Mutating a nanobody against a bacterial MmcQ/YjbR family protein

The starting design was a 112-residue nanobody, modelled against two helical stretches of its target, a bacterial DNA-binding protein of the MmcQ/YjbR family. All structures here were computed, and every verdict on binding came from a prediction rather than a measurement. Residues are numbered sequentially along each chain, not by an antibody convention.

Target: MDRITVNPLTFADVCALAATLPSVEVGTSYGTPALKVRDKAFARLWEDGTTLVLKVPFAVRDHLLASAPATYFVTDHYLGYPAVLVRLGAANTEELTPLLEEAWRQVAPKRLLQEHERLHGDSKSQPG

Starting design: EVQLVESGGGLVQAGGSLRLSCVASGIMASLDLSAWYRQPPGNERDWVATIWRWQVRKADSVKGRFTVSRDNAKNTLYLQMNSLEPEDTATYYCWDRAKTIWGQGTLVTVSS

Predicted starting complex, target first:
Amino acid sequence: MDRITVNPLTFADVCALAATLPSVEVGTSYGTPALKVRDKAFARLWEDGTTLVLKVPFAVRDHLLASAPATYFVTDHYLGYPAVLVRLGAANTEELTPLLEEAWRQVAPKRLLQEHERLHGDSKSQPG
Amino acid sequence: EVQLVESGGGLVQAGGSLRLSCVASGIMASLDLSAWYRQPPGNERDWVATIWRWQVRKADSVKGRFTVSRDNAKNTLYLQMNSLEPEDTATYYCWDRAKTIWGQGTLVTVSS
Repeated sequence: MDRITVNPLTFADVCALAATLPSVEVGTSYGTPALKVRDKAFARLWEDGTTLVLKVPFAVRDHLLASAPATYFVTDHYLGYPAVLVRLGAANTEELTPLLEEAWRQVAPKRLLQEHERLHGDSKSQPG
Repeated sequence: EVQLVESGGGLVQAGGSLRLSCVASGIMASLDLSAWYRQPPGNERDWVATIWRWQVRKADSVKGRFTVSRDNAKNTLYLQMNSLEPEDTATYYCWDRAKTIWGQGTLVTVSS
């Protein structure tokens, strides 16, 4: 039986996935590397260098925790914050790509969101 | 907010098949991150399968037997259950990221 070994994702891999999103910049937040749009962070590397802090709505977080607990978790510190912790060693690009877009949508300015929806039109999001 | 109504459950013999439906209603009803959960009698609700855009992921216990699909024109999520086993007996619930309240679910009973 062949075992498929997935290479652990790094923050550099996360940046590459996010590069398709409008106006994404790499910077720092709380002293670690972060992805930002217009100076607002939507993802950052945790101090351990292998965990990603990613903004998500609470309902999405609850689902991720229930459906993939080996990959997604939350600590007491983040419990009241709309974010999930992602073990990059367990994550894959197919799941992480739409999560990065979701995180970006949480912080992107309205004009940038409207431009993105006009160009890519496939996503049906709630008004907001 | 999206409200979801499950249907299609019933009594079926082991080895049989059922197709569950989950109809979405509400302002801007749009199913893009949706899932099926189930609650066996006397147990907690467990994740069954997720569909996100075009990607499907399933619990190991149902892999190869269950198929998730979505019909956006009908705002409906489907769960096709084949090769049913008595261990699949549960109340089945659908979930979508826009949903805030669990529905009544639909009971599936698989007899030996």

Along the first stretch, the target's His63 was hydrogen-bonded to the binder's Tyr37 and Thr50 and lay against Trp95 of CDR3. Leu33 of CDR1 met the target's Val60, and framework Trp47 covered the target's Ser67. The second stretch was acidic, with a nonpolar patch at Pro98 and Leu99 on which Trp52 of CDR2 rested. There the binder's Arg53, Arg57 and Arg97 formed salt bridges with Glu101, Glu95 and Glu102 respectively, and its Gln55 hydrogen-bonded to the backbone of Glu94.

Each variant carried one mutation and was compared with the template, meaning the best design up to that point.

1. A98L enlarged the binder's Ala98, a CDR3 residue with no consistent target contact. Computationally, the variant bound comparably to the template, which stayed unchanged. Leucine found no lasting partner either, so the extra nonpolar surface probably had nothing to bury itself against.

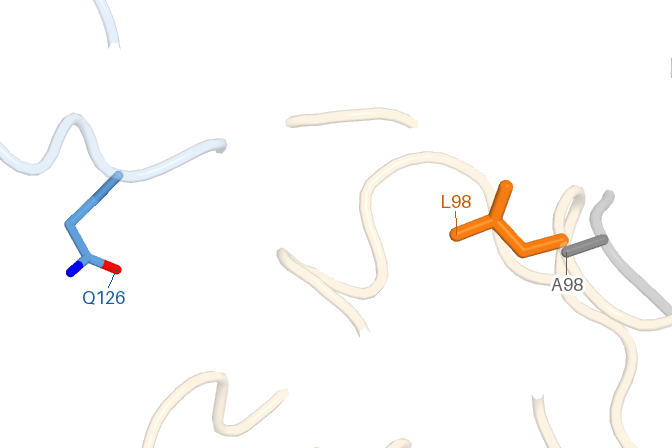
The A98L mutation near the target's Gln126, with the old side chain in gray, the new one in orange and target residues in blue. Throughout, dashed lines are the polar contacts of just the one model drawn; the description keeps to bonds found in a majority of the models.

2. W52V shrank Trp52, the CDR2 residue lying on the target's Pro98 and Leu99. The mutation was predicted to benefit binding and was carried forward. The nanobody shifted, bringing Val52 against the target's Glu94 and Glu95 and the binder's Trp95 onto Val60. It gave up the Thr50 hydrogen bond to His63, the Arg53 salt bridge to Glu101 and the Gln55 hydrogen bond to Glu94. The bulky indole may have been holding the binder out of a better overall fit.

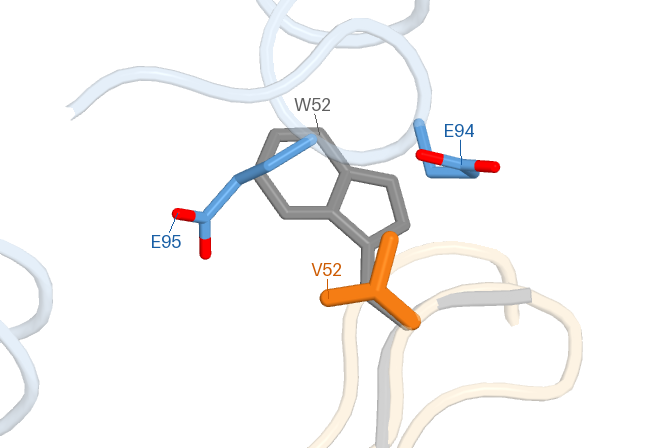
W52V beside the target's Glu94 and Glu95, with the old binder superposed on the new pose.

3. S30R put a long, positive side chain in place of CDR1 Ser30, which had no regular partner on the target. This looked like a better binder in the model and became the template. Arg30 made no stable contact itself, but the binder's Arg97 gained a salt bridge to Glu101. The benefit was presumably indirect, through loop positioning or added positive charge near an acidic surface.

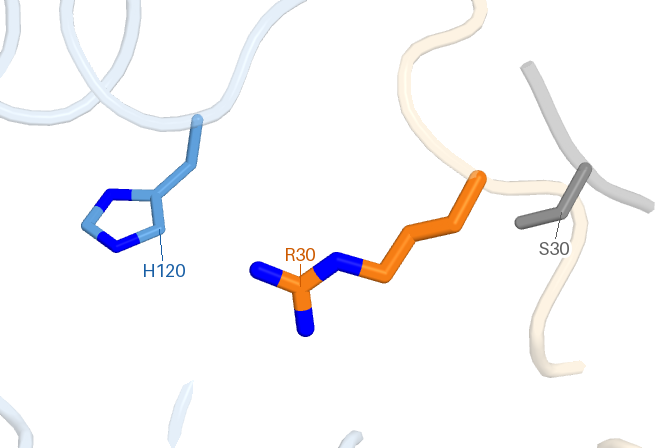
S30R, shown with the target's His120.

4. Q55L replaced Gln55 of CDR2, which leaned against the target's Glu94. Once this mutation was made, the predicted interaction was severely undermined, and the template was kept. The variant could not be placed reliably on the target, leaving no new contacts to interpret. Leucine is close to glutamine in size but lacks its amide, and may be a poor neighbour for a carboxylate that needs water or polar partners.

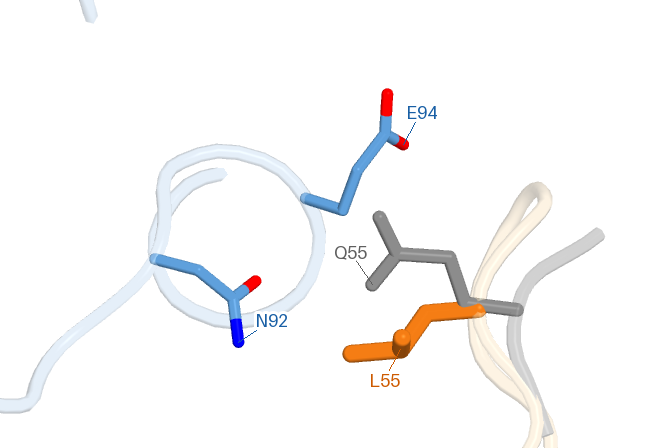
Q55L near the target's Asn92 and Glu94, with the variant superposed on the earlier pose.

5. A29K lengthened Ala29 of CDR1, which only grazed the target's His120 and Asp122. The binder ended up with worse predicted binding, and the mutation was dropped. Lys29 merely brushed Glu117 and Gly121. Meanwhile the binder's Arg97 lost its contacts with Pro98 and Glu101, and its Asp32 came close to the like-charged Glu101. Adding positive charge was not enough here, perhaps because it disturbed the way the loop sat.

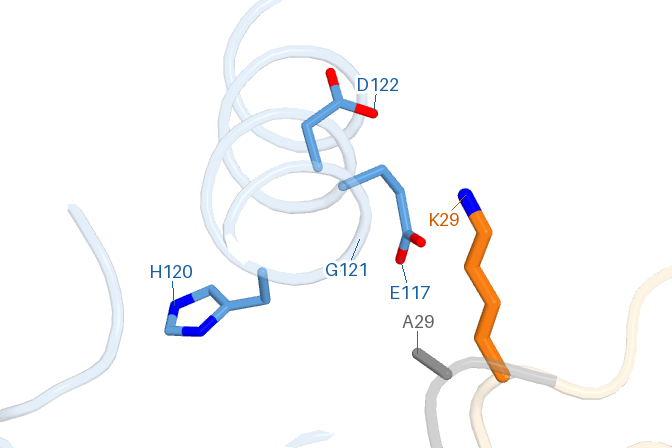
A29K among the target's Glu117, His120, Gly121 and Asp122.

6. A29G removed the methyl group from the same lightly contacting Ala29. In the calculation this variant bound far less favorably than the template and was set aside. Gly29 had no persistent contact. The binder's Tyr37 gained packing against His63, but Leu33 came off Leu99, and Arg97 again lost Pro98 and Glu101. Since both a larger and a smaller residue cost the same Arg97 contacts, alanine probably helped to maintain a CDR1 shape on which the nearby interface depended.

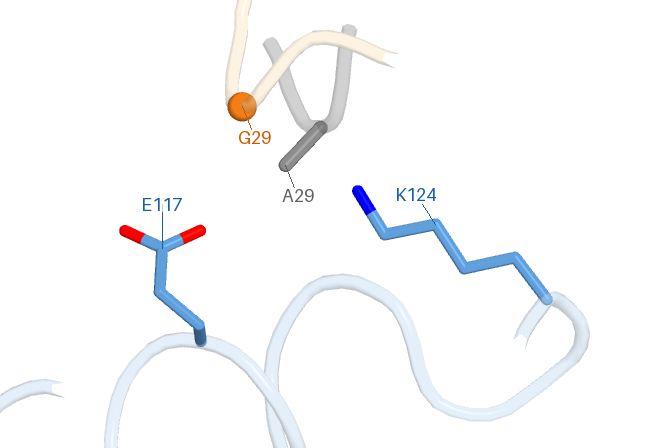
A29G, shown with the target's Glu117 and Lys124.

7. R57Q altered Arg57 of CDR2, which hydrogen-bonded to the backbone of the target's Ser67 and formed a salt bridge with Glu95. It was predicted to be highly detrimental and was not retained. Gln57 made only a glancing contact with Asn92. Arginine had tied the two target stretches together, and a shorter, neutral side chain apparently could not do so despite being able to donate hydrogen bonds.

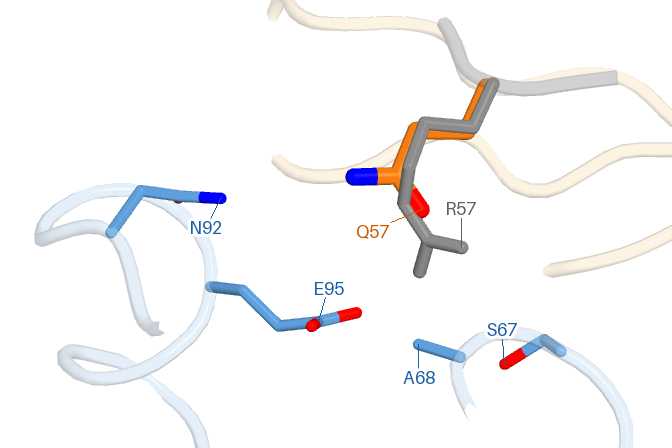
R57Q with the target's Ser67, Ala68, Asn92 and Glu95.

8. W95G stripped the side chain from Trp95, the CDR3 residue covering the target's Val60 and His63. The variant looked like a much worse binder computationally, so tryptophan stayed. No dependable binding orientation emerged. Losing the ring would remove a broad packing surface, and glycine might also loosen the base of CDR3; this variant could not separate the two effects.

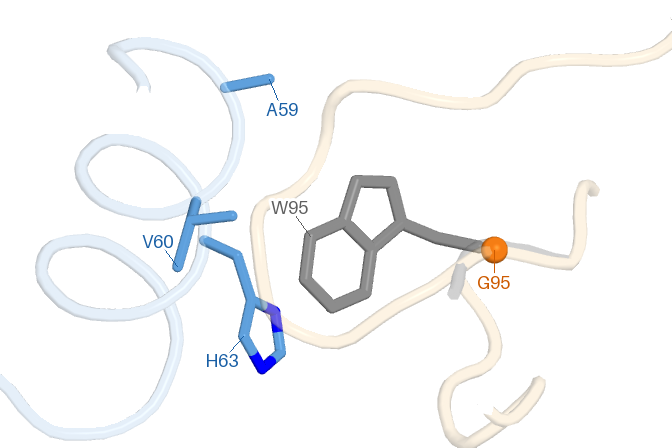
W95G opposite the target's Ala59, Val60 and His63, with the variant superposed on the earlier pose.

9. I27G truncated Ile27 of CDR1, which had only a marginal contact with the target's Asp122. With this mutation the modelled interaction was weakened, and the template stood. Gly27 made no sustained contact, and the binder's Arg97 slipped off Pro98. As at position 29, the side chain may have mattered more for supporting the loop than for touching the target.

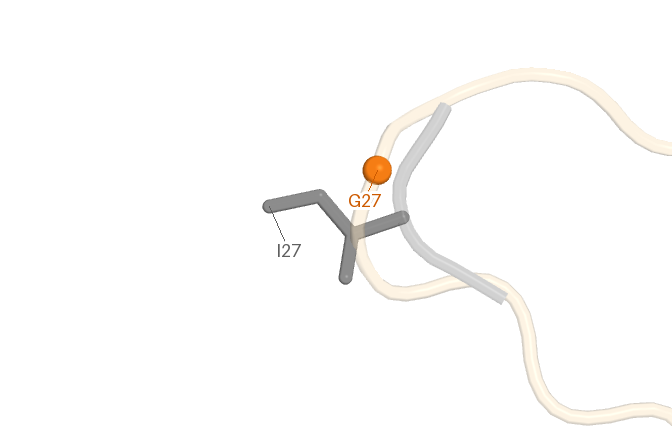
Close-up of I27G, with no target residue near enough to be drawn.

10. W54T exchanged Trp54, a CDR2 residue with no consistent target contact, for a small polar one. The binder ended up binding better in the prediction, and this variant became the template. Thr54 did not engage the target either, so the contacts do not explain the gain. Removing an unused bulky ring may have let CDR2 settle more easily, but that is conjecture.

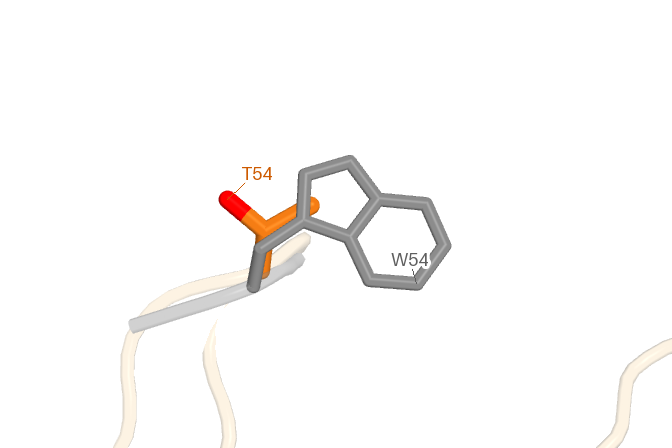
Close-up of W54T, with no target residue within drawing range.

11. L33R introduced a charge at Leu33 of CDR1, which now rested on the target's Leu99. Computationally, it bound very unfavorably compared with the template and was rejected. The prediction failed to settle on a trustworthy complex. Although glutamates lie nearby, this position faced a nonpolar spot, where burying a guanidinium group would probably be costly.

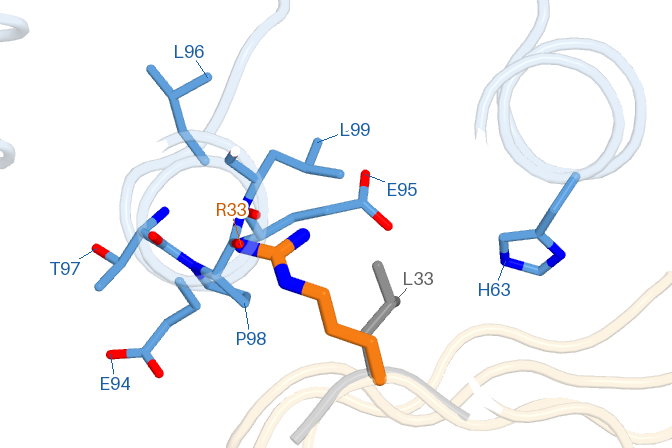
L33R near the target's His63, Glu95, Pro98 and Leu99, with the variant superposed on the earlier pose.

12. R57W returned to Arg57, which in this template hydrogen-bonded to both the backbone and side chain of the target's Ser67 while pairing with Glu95. The mutation was predicted to harm binding greatly and was discarded. Trp57 lay against Glu95, but the binder moved and its Arg53 lost both packing and a salt bridge with Glu94. Bulk did not seem to substitute for arginine's charge and hydrogen bonds.

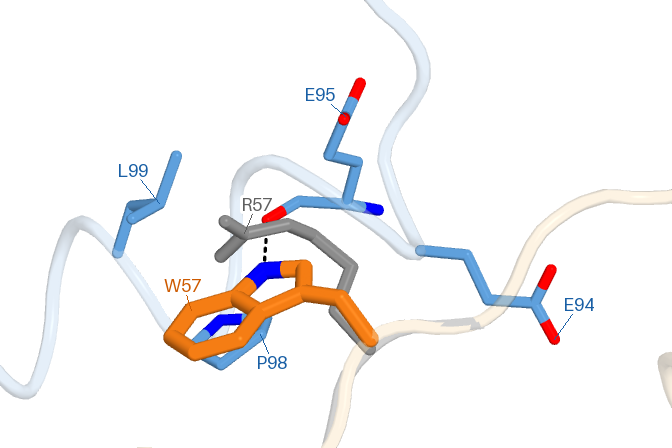
R57W with the target's Glu94, Glu95, Pro98 and Leu99, the old binder superposed on the new pose.

13. R57V put a short, branched side chain in place of the same link to Ser67 and Glu95. The modelled variant looked far worse than the template, which was kept. Val57 held no contact with the target. The binder's Val52 picked up Glu94, but Thr50 lost its hydrogen bond to His63, Arg53 lost its salt bridge to Glu94, and Asp32 approached Glu101. The spread of these changes suggested that Arg57 also helped to position its neighbours.

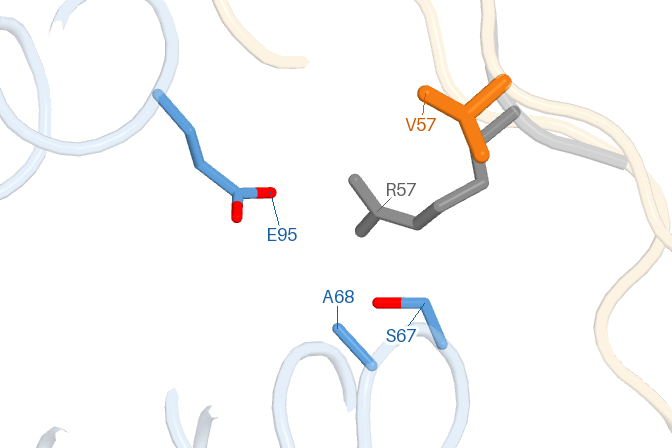
R57V facing the target's Ser67, Ala68 and Glu95.

14. R97F replaced Arg97 of CDR3, which lay across the target's Pro98 and formed salt bridges with Glu101 and Glu102. The predicted interaction was badly undermined, and arginine was retained. Phe97 did find packing against Val60, His63 and Leu99. The binder's Leu33 also reached Glu102, Arg53 reached Pro98, and Thr54 hydrogen-bonded to Glu94. However, Arg53 left Glu94 and Arg57 lost a hydrogen bond to Ser67. The new contacts apparently could not repay the loss of charge pairing along the acidic helix.

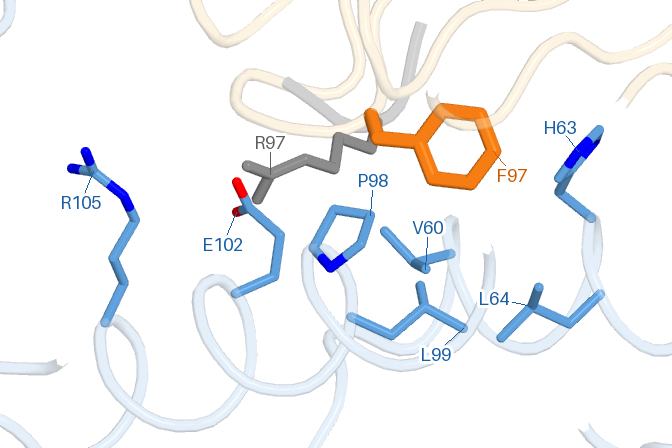
R97F among the target's Val60, His63, Pro98, Leu99 and Glu102.

15. R57F offered a wholly nonpolar ring where Arg57 bridged the target's Ser67 and Glu95. The binder ended up with far worse predicted binding, and the template did not change. No well-defined complex was obtained. Phenylalanine can supply neither the hydrogen bonds nor the positive charge, which was the likely problem.

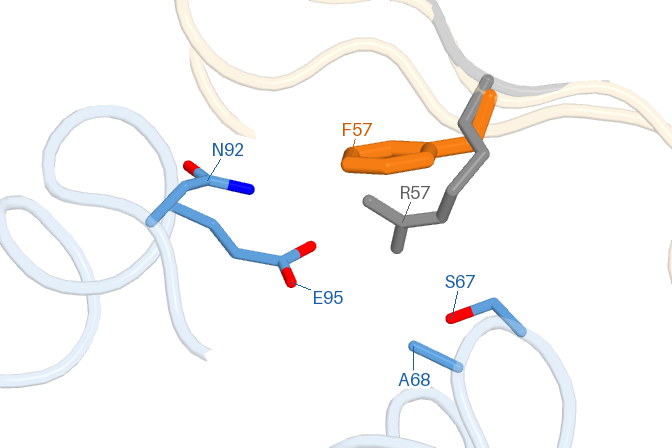
R57F near the target's Ser67, Ala68, Asn92 and Glu95, with the variant superposed on the earlier pose.

16. L33M swapped the Leu33 side chain, resting on the target's Leu99, for a more flexible one of similar size. The variant was computed to bind about as well as the template and was not adopted. Met33 kept the Leu99 contact. The binder's Arg57 gained Ala68 but lost a hydrogen bond to Ser67, and Thr50 lost its bond to His63. Taken with L33R, this suggested that nonpolar character mattered more here than exact shape.

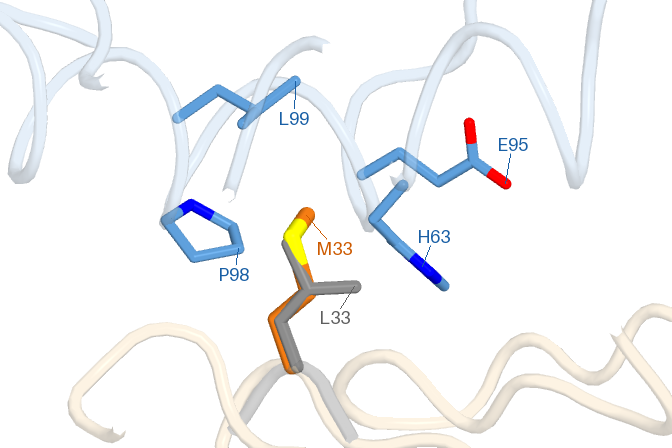
L33M with the target's His63, Glu95, Pro98 and Leu99.

17. R57N placed a short amide at Arg57, the partner of the target's Ser67 and Glu95. It was predicted to be detrimental, though less so than the other replacements at this position, and was not kept. Asn57 formed no lasting contact, and the binder's Arg53 lost its packing against Glu94. Again the reach and charge of arginine seemed to be missed; the contacts do not show why asparagine cost less.

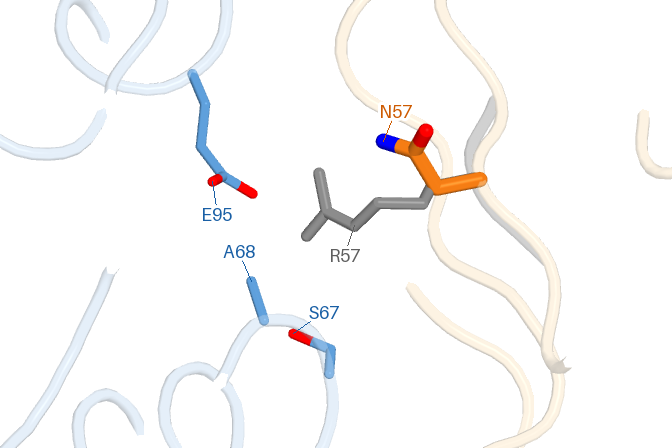
R57N opposite the target's Ser67, Ala68 and Glu95.

The best design was the variant from step 10, combining W52V, S30R and W54T. It was predicted to bind far better than the start, and its interface was modelled with confidence.

Final design: EVQLVESGGGLVQAGGSLRLSCVASGIMARLDLSAWYRQPPGNERDWVATIVRTQVRKADSVKGRFTVSRDNAKNTLYLQMNSLEPEDTATYYCWDRAKTIWGQGTLVTVSS

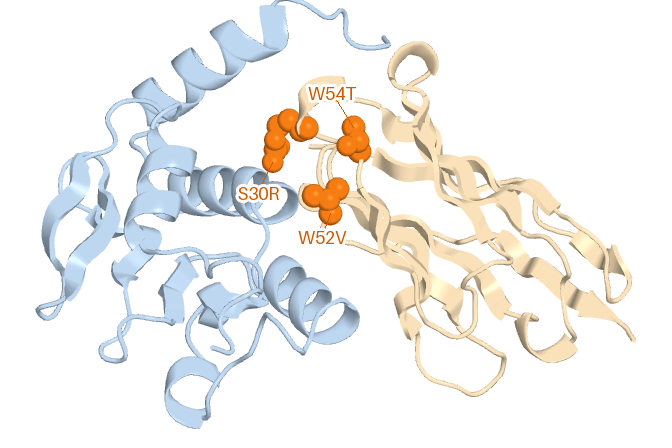
The whole final complex, with the target in pale blue, the binder in pale orange and the side chains that differ from the start as orange spheres.

The predictions favor a binder that pairs positive charge with the target's acidic helix while covering the adjacent nonpolar patch. Arginine was preferred at binder position 57, spanning Ser67 and Glu95, and at 97, meeting Glu101 and Glu102. Arg53 added a salt bridge to Glu94, with the polar Gln55 alongside. For packing, the models favor tryptophan at 95 over Val60 and His63, and leucine or methionine at 33 against Leu99. Tyr37 and Thr50 hydrogen-bonded to His63 and Trp47 covered Ser67, although these three, like Arg53, were never mutated.

In CDR2, the predictions favor valine at 52 and threonine at 54 over tryptophan. In CDR1 they favor keeping Ile27 and Ala29 and placing arginine at 30, even though it ended up near the target's like-charged Arg105. They argue against neutral replacements for Arg57 or Arg97, a charge at 33, leucine at 55, lysine at 29, and glycine at 27, 29 or 95.